# Tuning a minibinder against a Campylobacter protein

The target is a C_GCAxxG_C_C family protein from Campylobacter.

Target sequence: MMSNEEIAQKFAEQNCAQMILARYAQHLGANEAQLMKLGFGLLGGMQEGSVCGAYLAAVLVLGLAYGDDKEKYNANLARFKEIYFKTQKSSICKEVLGHDLSKPDELEVIVQKGLFAKICPCAISDSMRALDQILEFNEN

Starting binder: SAEELVREFERRNGLFGFVMERLLAQMTPEDRREFLRSLREQGITHPWDILKEAVRVLREGRRRRNQ

All structures and binding effects here are inferred by computation rather than observed.

## Mutant 1

Binder Asn13 hydrogen-bonds to target Phe40's backbone, Leu15 rests against target Phe11 and Phe116, and Arg59 engages target Glu108 and Gln112. What happens with phenylalanine in place of Asn13, valine in place of Leu15 and asparagine in place of Arg59?

Prediction: Affinity is essentially unchanged, so the starting design remains the current lead. Phe13 and Val15 keep the packing, and Val15 adds a backbone hydrogen bond to target Phe11, perhaps offsetting the bonds lost at positions 13 and 59.

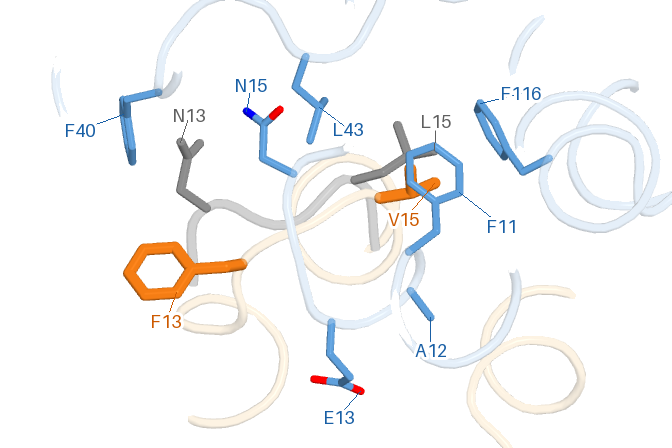
Valine in place of Leu15 and phenylalanine in place of Asn13 (old side chains gray, new orange), with target Phe11, Phe40 and Phe116 (blue). The close-ups each come from a single predicted structure, whose polar contacts are dashed; the text goes by what most predictions agree on, which may be fewer bonds.

## Mutant 2

Binder Phe9 touches target Ala12, Arg12 salt-bridges to target Glu13, and Asn13 meets target Phe40. What about leucine in place of Phe9 and lysine in place of both Arg12 and Asn13?

Prediction: The effect is positive, and this becomes the current lead. Leu9 loses contact, while Lys12 keeps the salt bridge and touches target Ala12. Binder Lys13 and Gly14 now hydrogen-bond to that alanine, backbone to backbone, suggesting a better-seated loop.

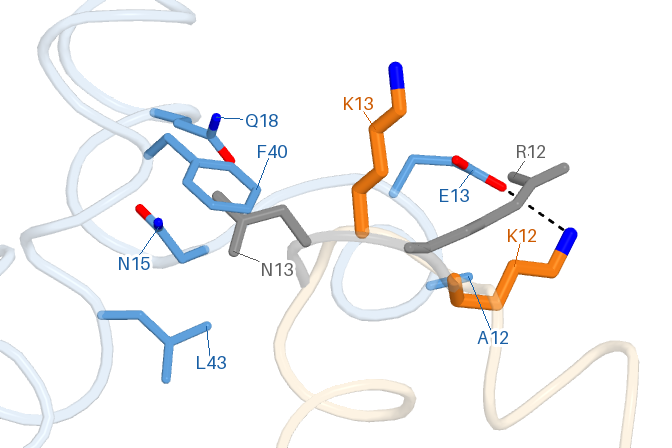
Lysine in place of Arg12 and Asn13, with target Ala12, Glu13 and Phe40.

## Mutant 3

Binder Lys12 pairs with target Glu13, while Leu15 and Trp48 share target Phe11 and Phe116. How do arginine in place of Lys12, valine in place of Leu15 and methionine in place of Trp48 fare?

Prediction: They are expected to reduce affinity. Val15 holds its contacts, but Arg12 lacks the salt bridge, Met48 only grazes the target, and binder Gly14 and Phe16 lose backbone bonds. A loosened loop may be responsible, though no substitution can be singled out.

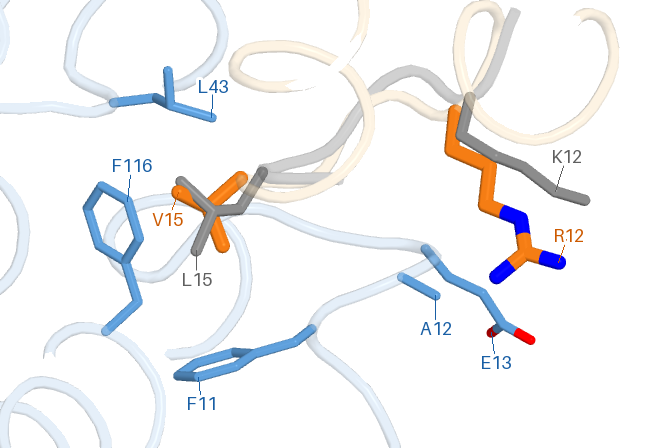
Valine in place of Leu15 and arginine in place of Lys12, with target Phe11 and Glu13.

## Mutant 4

Binder Lys13 and Gly14 bond to target Ala12's backbone, and Leu23 skims target Glu108. What follows from glycine in place of Lys13 and tryptophan in place of both Gly14 and Leu23?

Prediction: The effect is strongly negative. Trp14 reaches target Phe40 and Trp23 covers target Leu107, Glu108 and Val111, but binder Lys12 disengages and backbone bonds disappear. The added bulk probably disrupts the loop's fit.

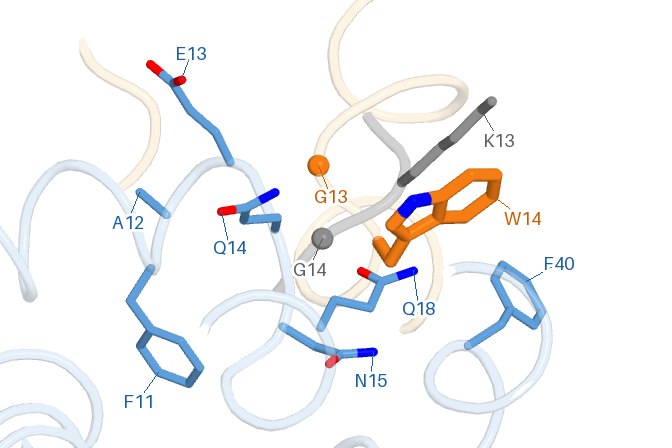
Tryptophan in place of Gly14 and glycine in place of Lys13, with target Ala12 and Phe40.

## Mutant 5

Binder Phe18 spans target Leu43, Gln47 and Leu101, Val55 touches target Glu108 and Val111, and Arg62 pairs with that glutamate. What about leucine in place of Phe18, alanine in place of Val55 and lysine in place of Arg62?

Prediction: Reduced affinity is expected. Lys62 bridges target Asp105 and Glu108, but Leu18 retains only target Leu43, and Ala55 only target Val111. The thinner packing plausibly outweighs the extra charge pairing.

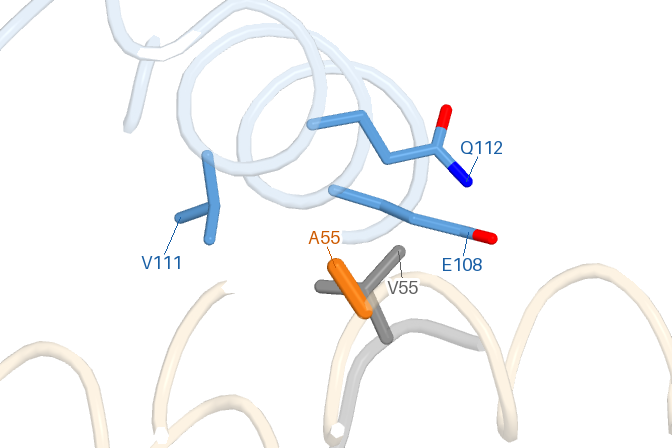
Alanine in place of Val55, with target Glu108, Val111 and Gln112.

## Mutant 6

Binder Lys12 pairs with target Glu13, Leu15 bonds to target Phe11, and Arg22 lies against target Leu107. What comes of methionine in place of Lys12, valine in place of Leu15 and tyrosine in place of Arg22?

Prediction: This mutant is expected to reduce affinity sharply. Tyr22 adds contact with target Pro104, but Met12 cannot form the salt bridge, and binder residues 14 to 16 lose their backbone bonds. Weaker loop anchoring is a likely contributor.

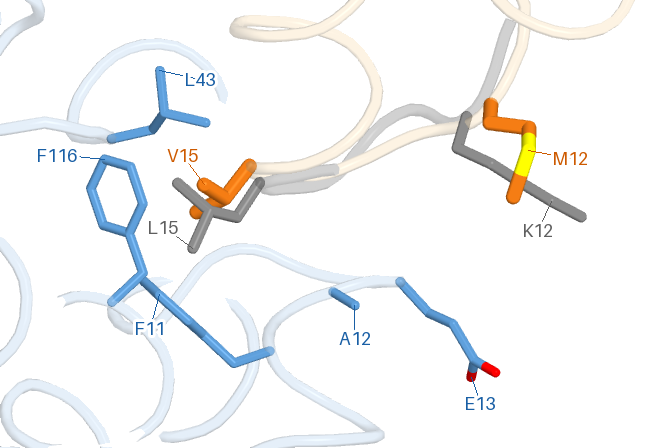
Valine in place of Leu15 and methionine in place of Lys12, with target Phe11 and Glu13.

## Mutant 7

Arg22, on binder helix 2, leans on target Leu107. Does glutamine in place of Arg22 matter?

Prediction: The effect is neutral, and the current lead stays. Gln22 keeps the contact, suggesting that positive charge is dispensable here.

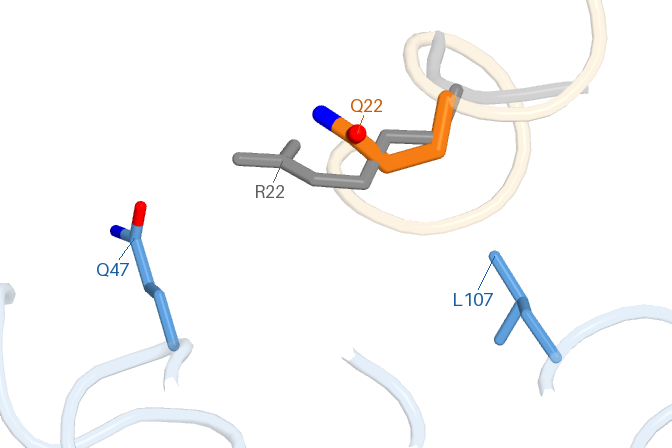
Glutamine in place of Arg22, with target Gln47 and Leu107.

## Mutant 8

At the same contact with target Leu107, what does asparagine in place of Arg22 do?

Prediction: The effect is negative. Asn22 still touches that leucine, although binder Val19 no longer does. Asparagine is one methylene shorter than glutamine, so reach may matter.

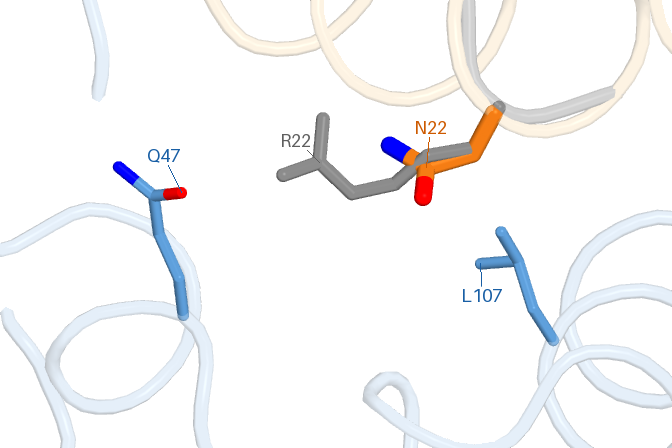
Asparagine in place of Arg22, with target Gln47 and Leu107.

## Mutant 9

Binder Gly14, Arg22 and Gln26 contact target Ala12, Leu107 and Pro104, respectively. What happens with isoleucine in place of Gly14, leucine in place of Arg22 and asparagine in place of Gln26?

Prediction: Greatly reduced affinity is expected. The binder cannot be reliably placed on the target, so contacts offer no explanation. Possibly the branched isoleucine resists a loop shape that glycine adopts easily.

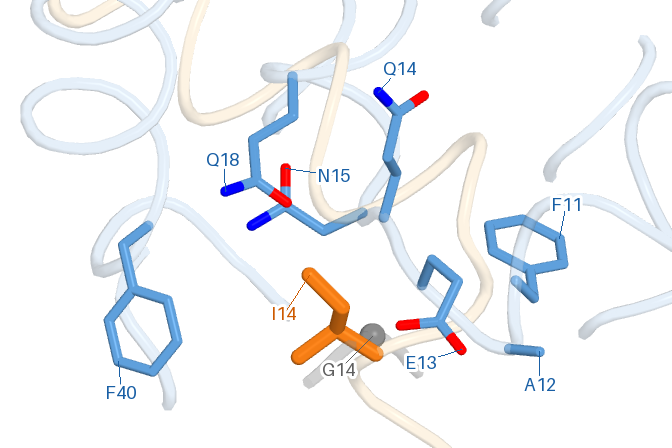
Isoleucine in place of Gly14, overlaid on the current lead's pose, with target Ala12 and Phe40.

## Mutant 10

Val19, on binder helix 2, nestles against target Leu107 and Phe116. How does aspartate in place of Val19 fare?

Prediction: The effect is strongly negative. Asp19 touches only target Phe116. Moving a carboxylate out of water onto this hydrophobic patch is probably costly.

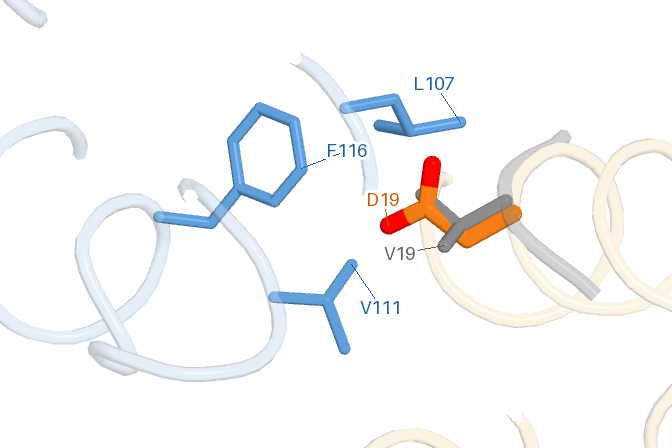
Aspartate in place of Val19, with target Leu107, Val111 and Phe116.

## Mutant 11

Leu51, on binder helix 4, scarcely reaches target Val111. What about tyrosine in place of Leu51?

Prediction: It is expected to reduce affinity. Tyr51 now presses against the valine, and binder Leu15 and Val55 gain contacts while Val19 loses target Leu107. These shifts do not clearly explain the decline.

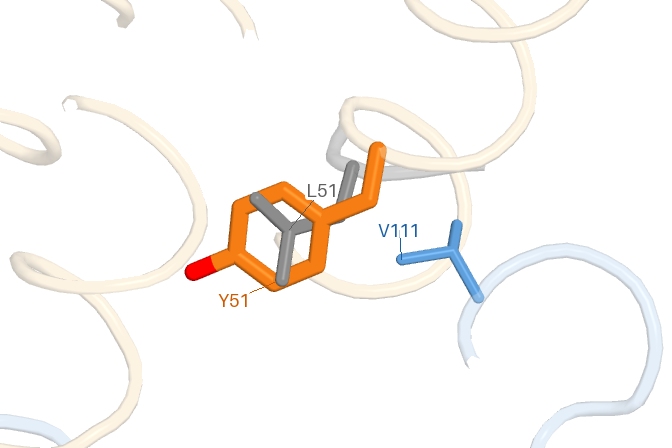
Tyrosine in place of Leu51, with target Val111.

## Mutant 12

Further along helix 4, binder Leu58 brushes target Glu108. Does valine in place of Leu58 change anything?

Prediction: Affinity stays about level, and the substitution is not kept. Val58 remains at the fringe of the interface, which may explain the tolerance.

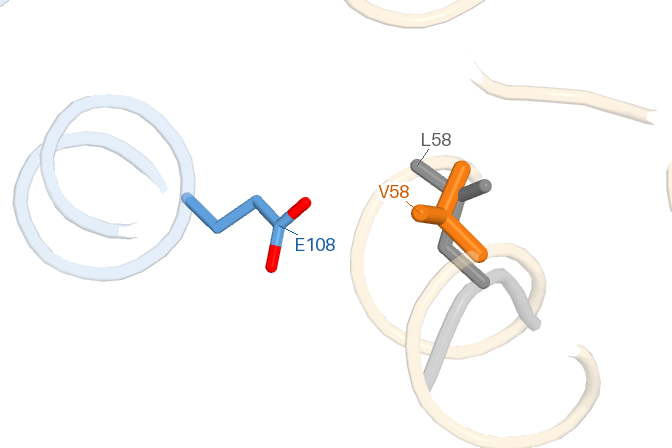
Valine in place of Leu58, with target Glu108.

## Mutant 13

Binder Val55 sits against target Glu108 and Val111. What does arginine in place of Val55 bring?

Prediction: The effect is large and negative. Arg55 contacts target Glu108 and Gln112, but forms no salt bridge and loses target Val111. The site seems to prefer a compact hydrophobic group.

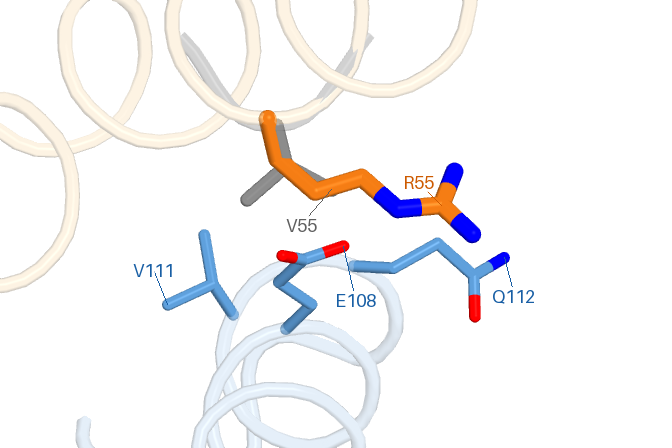
Arginine in place of Val55, with target Glu108, Val111 and Gln112.

## Mutant 14

Along binder helix 2, Leu15 meets target Phe11 and Phe116, Phe18 covers target Leu43, Gln47 and Leu101, and Arg22 touches target Leu107. What about methionine in place of Leu15, valine in place of Phe18 and leucine in place of Arg22?

Prediction: Together they are expected to reduce affinity greatly. Met15 gains contacts and Leu22 keeps its partner, but Val18 reaches only target Leu43. As in mutant 5, the missing aromatic ring is a suspect.

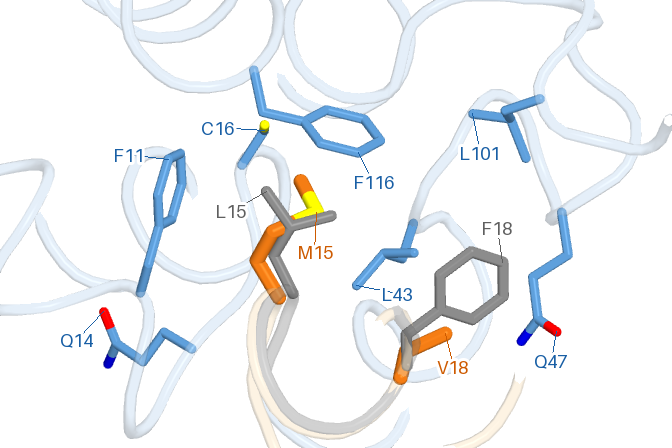
Methionine in place of Leu15 and valine in place of Phe18, with target Leu43, Gln47 and Leu101.

## Mutant 15

Gln26, on binder helix 2, rests on target Pro104. How does arginine in place of Gln26 fare?

Prediction: It is expected to enhance affinity, and this mutant becomes the current lead. Arg26 keeps the packing, hydrogen-bonds to the proline's backbone and forms salt bridges with target Asp105 and Glu108. Its long, positive side chain appears to suit this acidic patch, even though binder Val19 loses target Leu107.

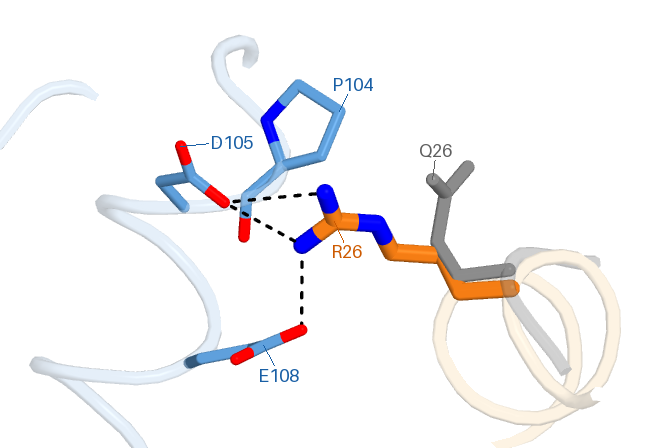
Arginine in place of Gln26, with target Pro104, Asp105 and Glu108.

## Mutant 16

Binder Gly14 bonds to target Ala12, Phe16 covers target Ala8, Phe11 and Ala12, and Leu23 grazes target Glu108. What follows from isoleucine in place of Gly14, tyrosine in place of Phe16 and phenylalanine in place of Leu23?

Prediction: The effect is strongly negative. Ile14 and Phe23 add packing, but Tyr16 keeps only target Ala12, and the loop loses its salt bridge and backbone bonds. Crowding at position 14 is again a plausible cause.

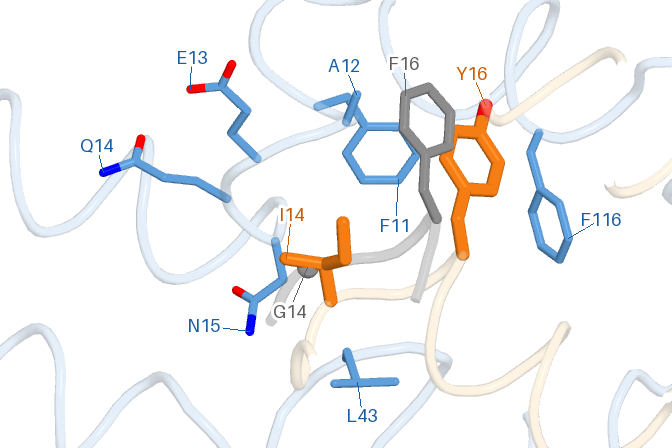
Isoleucine in place of Gly14 and tyrosine in place of Phe16, with target Phe11, Ala12 and Glu13.

## Mutant 17

Binder Phe16 lies across target Ala8, Phe11 and Ala12, while Arg59 and Arg62 pair with target Glu108. What happens with arginine in place of Phe16, alanine in place of Arg59 and asparagine in place of Arg62?

Prediction: A steep reduction in affinity is expected. Arg16 loses target Ala8, and neither Ala59 nor Asn62 makes lasting contact. Lost salt bridges and a charge on a nonpolar surface may both contribute.

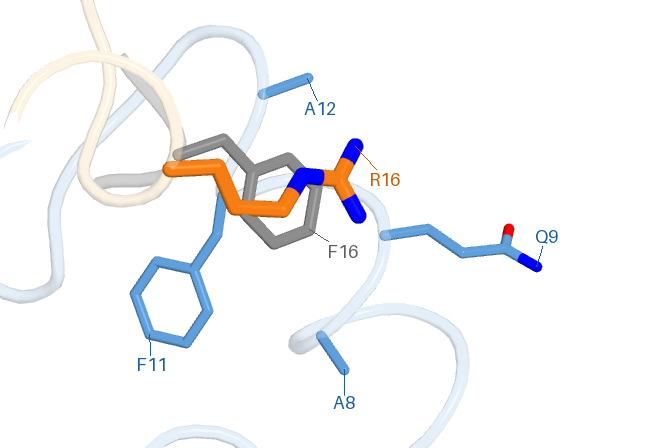
Arginine in place of Phe16, with target Ala8, Phe11 and Ala12.

## Mutant 18

Binder Leu58 only skims target Glu108. What does arginine in place of Leu58 do?

Prediction: The effect is neutral, so the current lead stands. Arg58 gains a salt bridge to that glutamate as binder Arg62 loses its own, apparently an even trade.

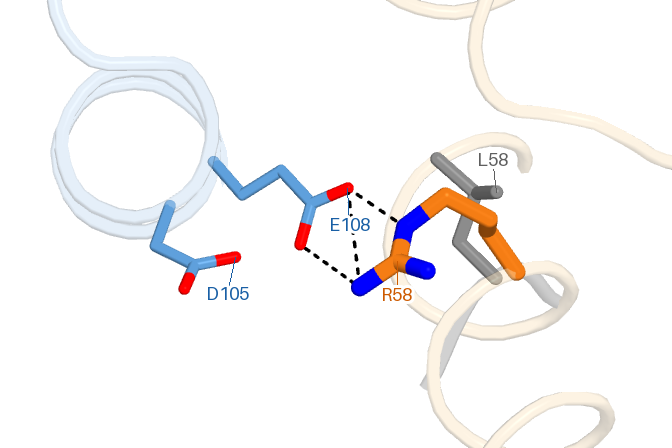
Arginine in place of Leu58, with target Asp105 and Glu108.

## Mutant 19

Binder Phe16 and Trp48 share target Ala8 and Phe11, Trp48 also meets target Phe116 and Ala117, and Glu41, on binder helix 3, has no stable target partner. What about tyrosine in place of Phe16, alanine in place of Glu41 and glutamine in place of Trp48?

Prediction: Little change in affinity is expected, and the current lead is retained. Tyr16 keeps target Phe11 and Ala12, Ala41 stays uninvolved, and Gln48 hardly reaches the target. New packing by binder Lys12, Lys13 and Val19 may compensate.

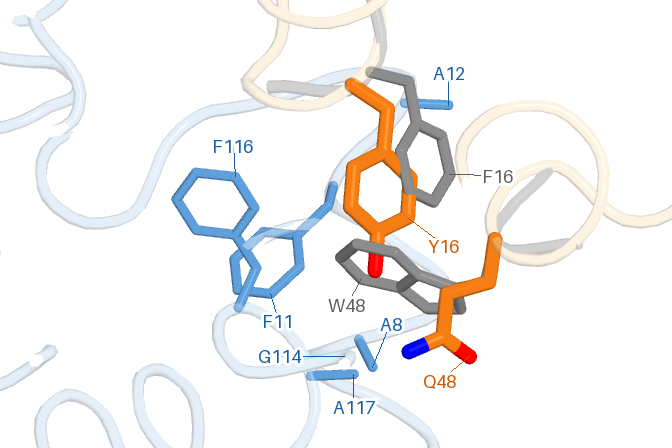
Tyrosine in place of Phe16 and glutamine in place of Trp48, with target Phe11, Phe116 and Ala117.

## What this target wants

The best design overall is mutant 15, predicted to bind far better than the start. It carries leucine in place of Phe9, lysine in place of Arg12 and Asn13, and arginine in place of Gln26.

Final binder: SAEELVRELERKKGLFGFVMERLLARMTPEDRREFLRSLREQGITHPWDILKEAVRVLREGRRRRNQ

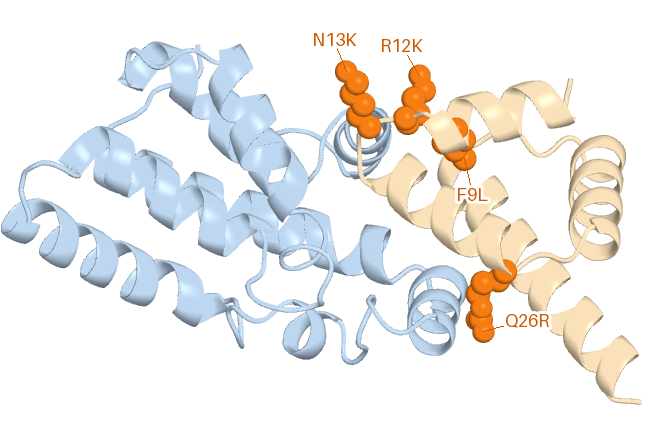
The final complex, with the target pale blue, the binder pale orange and substituted side chains as orange spheres.

The predictions favor a binder whose residues 13 to 16 pair with the backbone of target Phe11 and Ala12, with Lys12 bridging to target Glu13. Glycine looks safest at position 14: every mutant replacing it fares far worse, though each carries other substitutions too.

For packing, they favor hydrophobic binder residues at 15 and 19, aromatic rings at 16 and 18, and compact valine at 55. Position 22 accepts arginine or glutamine, and Trp48 appears replaceable in at least one combination. Around target Asp105 and Glu108, they favor positive charge, most clearly binder Arg26 and probably Arg59 and Arg62, while another arginine at 58 adds nothing.

The predictions argue against aspartate at 19, arginine at 55, asparagine at 22 and tyrosine at 51, and against extra bulk that costs the loop its backbone hydrogen bonds.